# Shaping a minibinder against a Brevibacillus PH domain protein

The target is a bacterial Pleckstrin homology domain-containing protein from Brevibacillus: MDVSRTIQFGPSECTLALSGWRAVIAFENRITMPYRFIKHVQVDSFTPEPGTLRMPGTEIPFSSTYAGRFLYGNDWYFLSFERTNHLLLLDLEGHAKYRKIVVQVENPTEIAVTLQQHLLAQHE

The starting binder has 63 residues: DPEFIKIYFYYYSDDEILDAIRFLYRNFVSFLKNGGSKKDIEIAAYVLAKVVKYYIRRRRRRQ

Backbone model:
């Protein structure tokens, strides 16, 4: 079981926790996201648009590694993955740092279902 | 010479880059103290050195 990227569920917020070298290259150990800021949750593929990846050799055809804070238009995204499919995608509104989170986690479908349950429970 | 660090920090303020340096240092020390893997330690040291070098160069360009 790979635990370098995990989602910790609290009563009003969840936290994306990163450890090891993946935290280093992403420049983040923890991102806390109140459920009220999470507007959409999905498991899908994500292919960054041209010019959004700032890694040396971004034209290397077999590299799928993205890490850290990236600017897309006027919006900040947080990316942390080594493949482009089966990713957890979170659309945020009101978050202090990020508009979108795209992260590779173990069991992304189970996490997405659990997140949706928390989002529904926050409905007043 | 397009480097990942230059592209990544293009929109960061000097203070935000300093915060990244502090973050990298804390992680590097934690890996050394808590027995992090060789890859963890090596990547942390490498990235820290690169960001510090970038910060110094960026400060110099503003003088």
């Amino acid at each position: 079981m790979d635990v370098s990227r995990t989602i910790q569920f609290g009563p009003s917020e969840c936290t994306l926790a990163l450890s090891g070298w993946r935290a280093v290259i992403a420049f983040e150990n923890r991102i806390t996201m109140p459920y009220r800021f999470i507007k959409h949750v999905q498991v899908d593929s994500f292919t960054p648009e041209p010019g959004t990846l700032r890694m040396p050799g971004t034209e290397i055809p077999f590299s799928s590694t993205y890490a850290g804070r990236f600017l897309y238009g006027n919006d900040w995204y947080f990316l942390s993955f080594e493949r482009t499919n089966h990713l957890l995608l979170l659309d945020l509104e009101g978050h202090a740092k990020y508009r979108k989170i795209v992260v590779q986690v173990e069991n992304p479908t189970e996490i997405a279902v659990t997140l949706q349950q928390h989002l529904l429970a926050q409905h007043e | 010479d397009p480097e990942f660090i230059k592209i990544y920090f293009y929109y960061y303020s000097d203070d935000e880059i300093l915060d990244a340096i502090r973050f990298l240092y804390r992680n590097f020390v934690s890996f050394l103290k808590n027995g992090g893997s060789k890859k963890d330690i090596e990547i942390a040291a490498y990235v820290l050195a690169k960001v510090v070098k970038y910060y110094i160069r960026r400060r110099r360009r503003r003088q």

The site includes a helical stretch of the target (W21, A23, V24, I25), the loop carrying F27 to N29, a loop and strand running from R54 to P61, and R69 on another strand. No binder here was made or assayed, so every structure and outcome is a prediction.

Each mutant is built on, and compared with, the best design so far, called the template. All edits are to the binder.

## The loop and the helices

Q: Binder Y11, in a loop, rests against target L71 and W76. What does Y11->K do?

A: The mutant scores below the template. K11 finds no lasting partner, and binder Y8 loses its hydrogen bond to the backbone of target R69. Lysine is probably a poor substitute for a ring against these nonpolar residues.

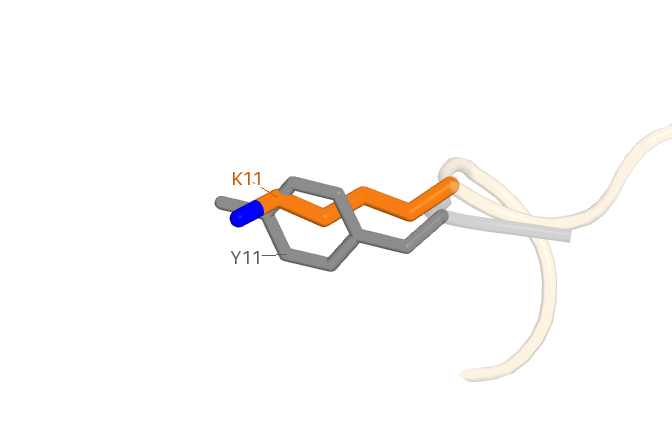
Y11->K with the old binder overlaid on the new pose, old side chain gray and new orange; target residues, blue in these close-ups, are too distant to appear. Dashes in these pictures mark polar contacts in a single prediction; the text follows the consensus of the predictions, so the two can differ.

Q: In the binder's first helix, A20 touches target F27, and F23 lies against target A23, F27, E28 and N29. How does A20->G/F23->Y fare?

A: Predicted affinity is far lower, and the model cannot place the binder reliably. Glycine may loosen the helix, or the added hydroxyl may be hard to bury; either edit could be responsible.

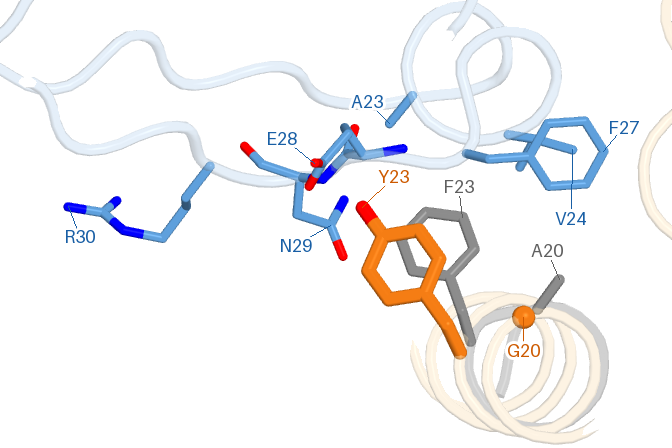
A20->G/F23->Y overlaid on the template's pose, near target A23, V24 and F27 to R30.

Q: Binder I43, in the second helix, sits against target W21. What about I43->K?

A: It is predicted to be severely damaging, with no dependable pose. A charge likely suits the tryptophan's surroundings much less than a branched hydrocarbon does.

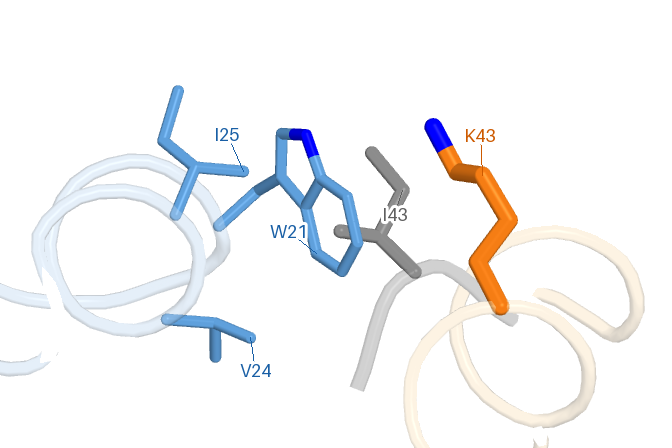
I43->K beside target W21, V24 and I25.

Q: Binder F23 spans target A23 and F27 to N29. What happens with F23->R?

A: The mutant underperforms badly in silico, and its placement is uncertain. Although the acidic target E28 is close, this spot seems to need a nonpolar ring more than a positive charge.

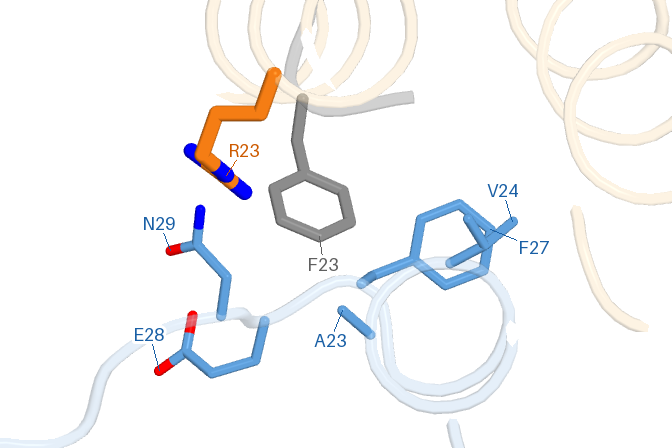
F23->R beside target A23, V24, F27, E28 and N29.

## Around the binder's strand

Q: Binder F4, in a loop, grazes target M55, while F31 in the first helix covers target G20 and V24. What comes of F4->Y/F31->L?

A: The pair is predicted to be tolerated, with no clear gain. The binder shifts: Y4 brushes target E59 to P61, L31 only skims target G20, and binder K6 pairs its backbone with target E59. Binder Y8 leaves target F27, G68 and R69, so gains and losses may cancel.

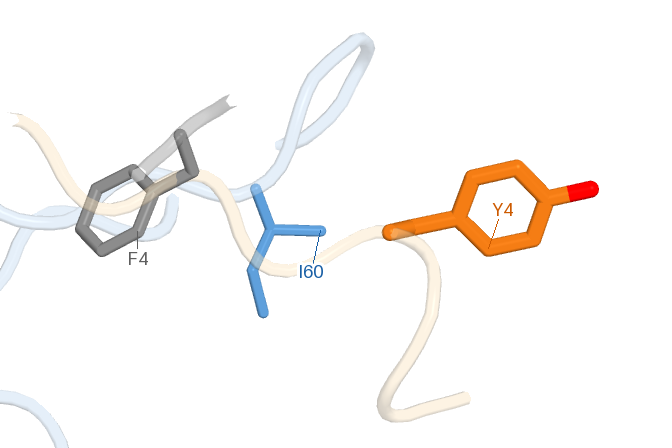
F4->Y near target I60, with the old binder overlaid on the new pose.

Q: Binder F9, just past the strand, leans on target F27. What does F9->L change?

A: It is predicted to strengthen binding, and the mutant becomes the template. L9 only lightly touches target F27 and P56, but the pose moves. Binder I7 reaches target F27, and K6 meets target P61 and pairs backbones with E59, while Y8 gives up target F27, G68 and R69.

The smaller side chain may let the strand settle better. The previous mutant gained the same backbone bond without improving, so that bond is probably not the whole explanation.

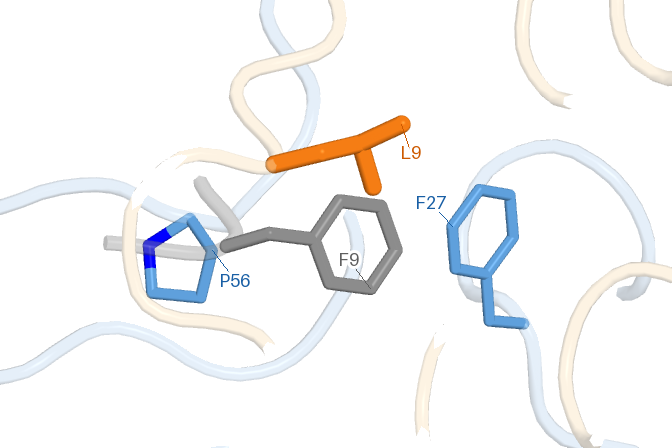
F9->L beside target F27 and P56.

Q: Binder K6 has that backbone bond to target E59 and touches P61, while binder N27, in the first helix, hydrogen-bonds to target N29. How does K6->Q/N27->Q compare?

A: It scores above the template and replaces it. Q6 keeps the earlier contacts and also lies against target E59. Binder Q27 loses the hydrogen bond and just brushes target A23, V24 and N29. Closer packing along the strand may help, but neither edit can be credited alone.

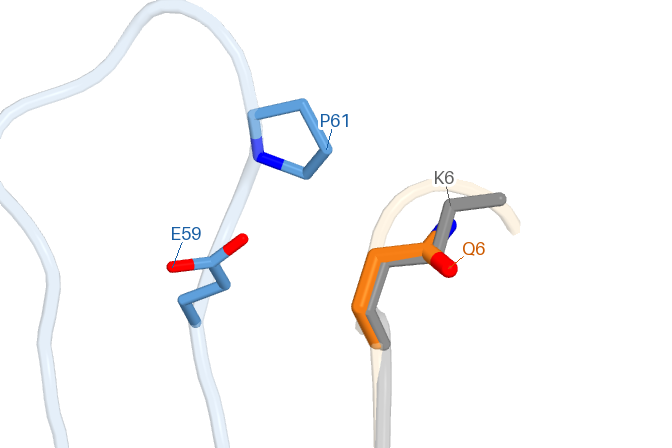
K6->Q beside target E59 and P61.

Q: Binder Y8, on the strand, now lies across target M55, P56 and E59, hydrogen-bonds to E59 and pairs backbones with G57. What is the effect of Y8->S?

A: Predicted affinity is about unchanged, so the template stays. S8 retains target P56 and the bond to G57. The backbone appears to matter more here than the ring.

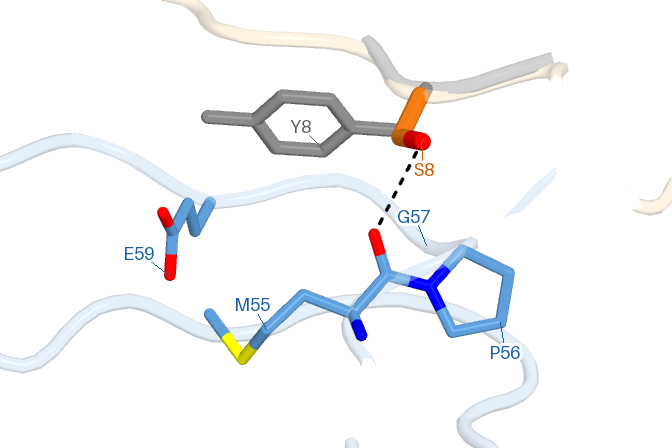
Y8->S beside target M55, P56, G57 and E59.

Q: Binder Y10, in the loop, has no consistent target contact. What if it changes along with Y8, which lies over target M55, P56 and E59, in Y8->S/Y10->R?

A: This mutant also scores level with the template. S8 touches target M55 and still bonds to G57, binder Q27 settles against target V24, and R10 finds no partner. The preserved strand pairing may again be enough.

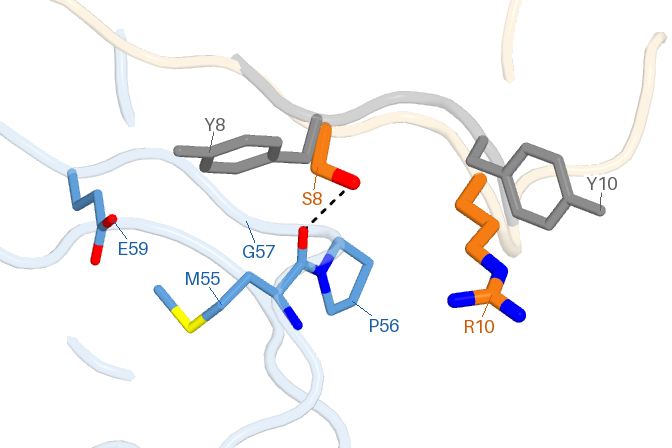
Y8->S/Y10->R with target M55, P56, G57 and E59.

## From the loop into the helical face

Q: Binder Y11 now touches target P56, and A44 in the second helix meets target V24. What follows from Y11->R/A44->L?

A: The pair is predicted to weaken binding sharply, and no reliable pose emerges. Leucine may crowd target V24, and arginine may suit position 11 as poorly as lysine did. Their effects cannot be separated.

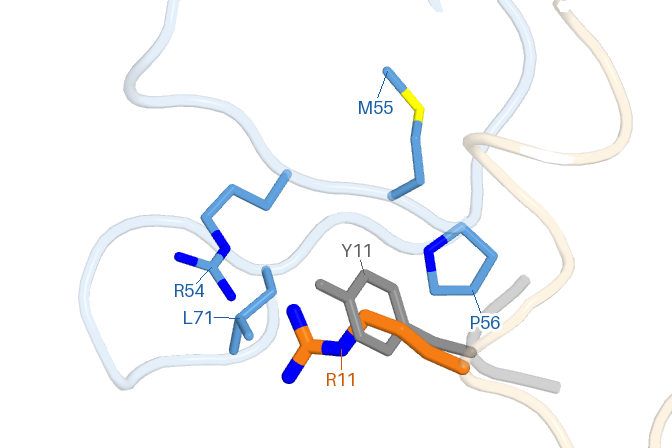
Y11->R overlaid on the template's pose, near target R54, M55, P56 and L71.

Q: Binder Y10 makes no lasting contact with the target. What does Y10->R do alone?

A: It is predicted to be neutral. R10 stays clear of the target too, which likely explains why such different side chains perform alike.

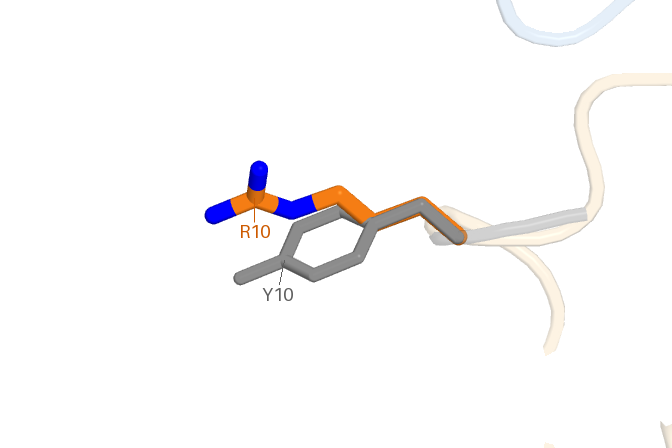
Y10->R, with no target residue near enough to draw.

Q: Binder E16, in the first helix, forms a salt bridge with target R69. How does E16->Q fare?

A: Predicted affinity is lower. Q16 makes only glancing contact with the arginine. Glutamine has nearly the shape of glutamate, which points to the lost charge as the cause.

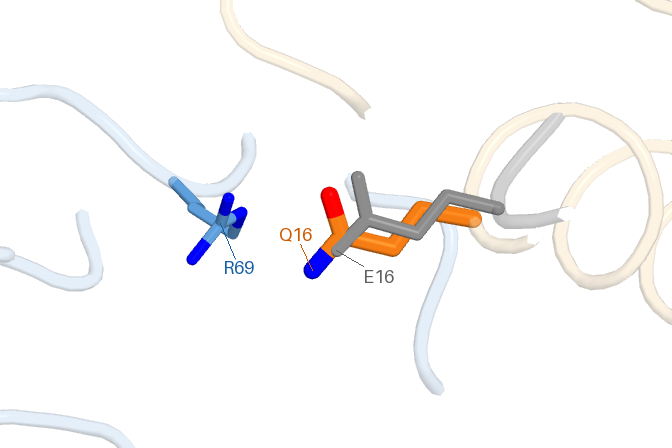
E16->Q beside target R69.

Q: Binder L24, in the same helix, nestles against target V24 and F27. What about L24->K?

A: The mutant scores far below the template, and the model finds no convincing pose. Burying a charge against this greasy patch is probably costly.

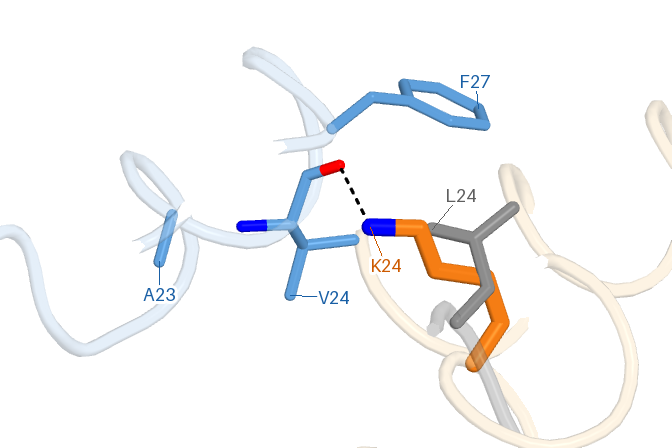
L24->K beside target A23, V24 and F27.

## The flanks of the site

Q: Binder I5, just before the strand, touches target I25, and binder I43 contacts target W21. What does I5->L/I43->F do?

A: It underperforms by a wide margin in silico. L5 loses its contact, while F43 spreads over target W21, V24 and I25. Binder K39 and D40 come away from target W21 and G20, losing D40's hydrogen bond to the W21 backbone. The larger ring may wedge the helix off, though the edit at position 5 could also contribute.

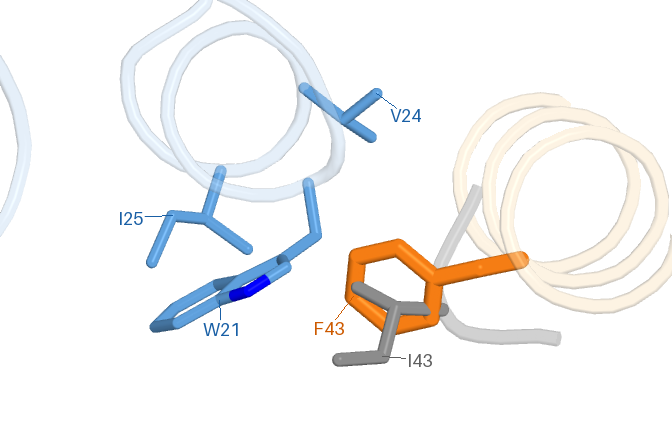
I43->F beside target W21, V24 and I25.

Q: Binder F4 now skims target E59, I60 and P61. What happens with F4->Y alone?

A: The edit is predicted to be tolerated, without benefit. Y4 skims the same residues, so the hydroxyl seems to matter little at this edge.

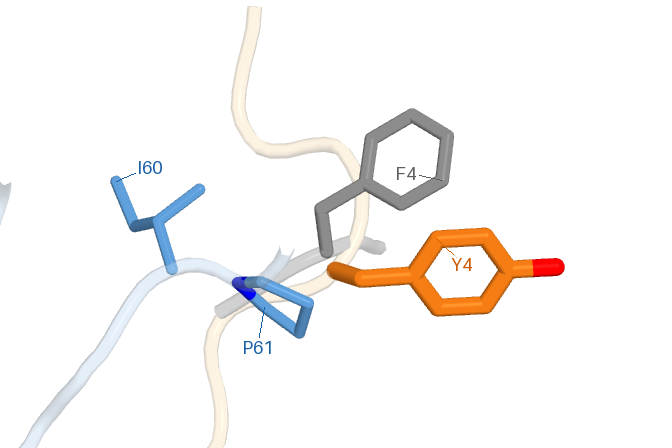
F4->Y near target I60 and P61.

Q: Binder Y12, in the loop, bridges target F27, P56 and R69, while K39 in the second helix lies along target W21. What comes of Y12->Q/K39->M?

A: Predicted affinity falls steeply. M39 still contacts target W21, but Q12 merely grazes target P56. Binder Q6 loses target P61 and its backbone bond to E59, and I7 leaves target F27. New contacts from binder F4, Y8 and I43 do not compensate. Losing the ring plausibly unsettles the strand, although neither edit was tried alone.

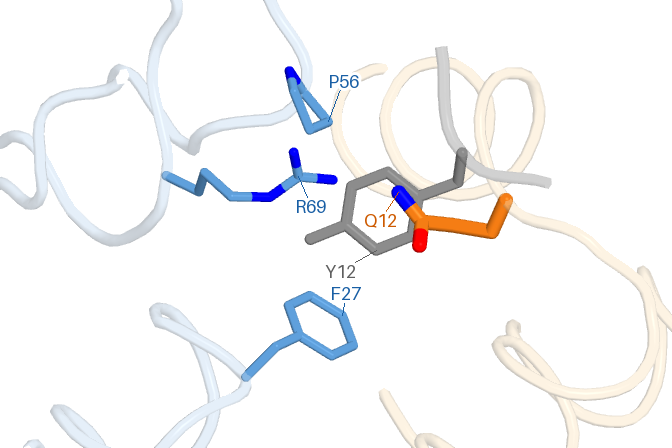
Y12->Q beside target F27, P56 and R69.

## The whole interface

The best design carries K6->Q/F9->L/N27->Q. It scores far above the starting binder, and its interface is predicted with confidence.

Its sequence is: DPEFIQIYLYYYSDDEILDAIRFLYRQFVSFLKNGGSKKDIEIAAYVLAKVVKYYIRRRRRRQ

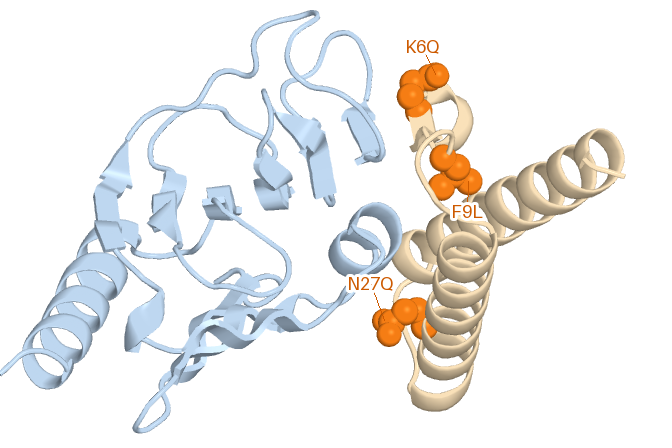
The final complex, with the target pale blue, the binder pale orange and the changed side chains as orange spheres.

The predictions favor a nonpolar cradle for target V24 and F27, formed by binder I7, L9, Y12, A20, F23, L24, F31, A44, V47 and V51. Position 23 does best with phenylalanine, and position 9 prefers leucine to phenylalanine. At target W21, they favor keeping binder I43, flanked by K39 and the hydrogen bond from D40.

They also favor a binder strand whose positions 6 and 8 pair backbones with target E59 and G57, an acid at position 16 facing target R69, and tyrosines retained at 11 and 12. The glutamines at 6 and 27 are supported only as a pair. Positions 4, 8 and 10 accept the substitutions tried.

The clearest thing to avoid is a positive charge at binder position 11, 23, 24 or 43. Extra bulk at 43 or 44 and glycine at 20 also look risky, though each was seen only alongside another edit.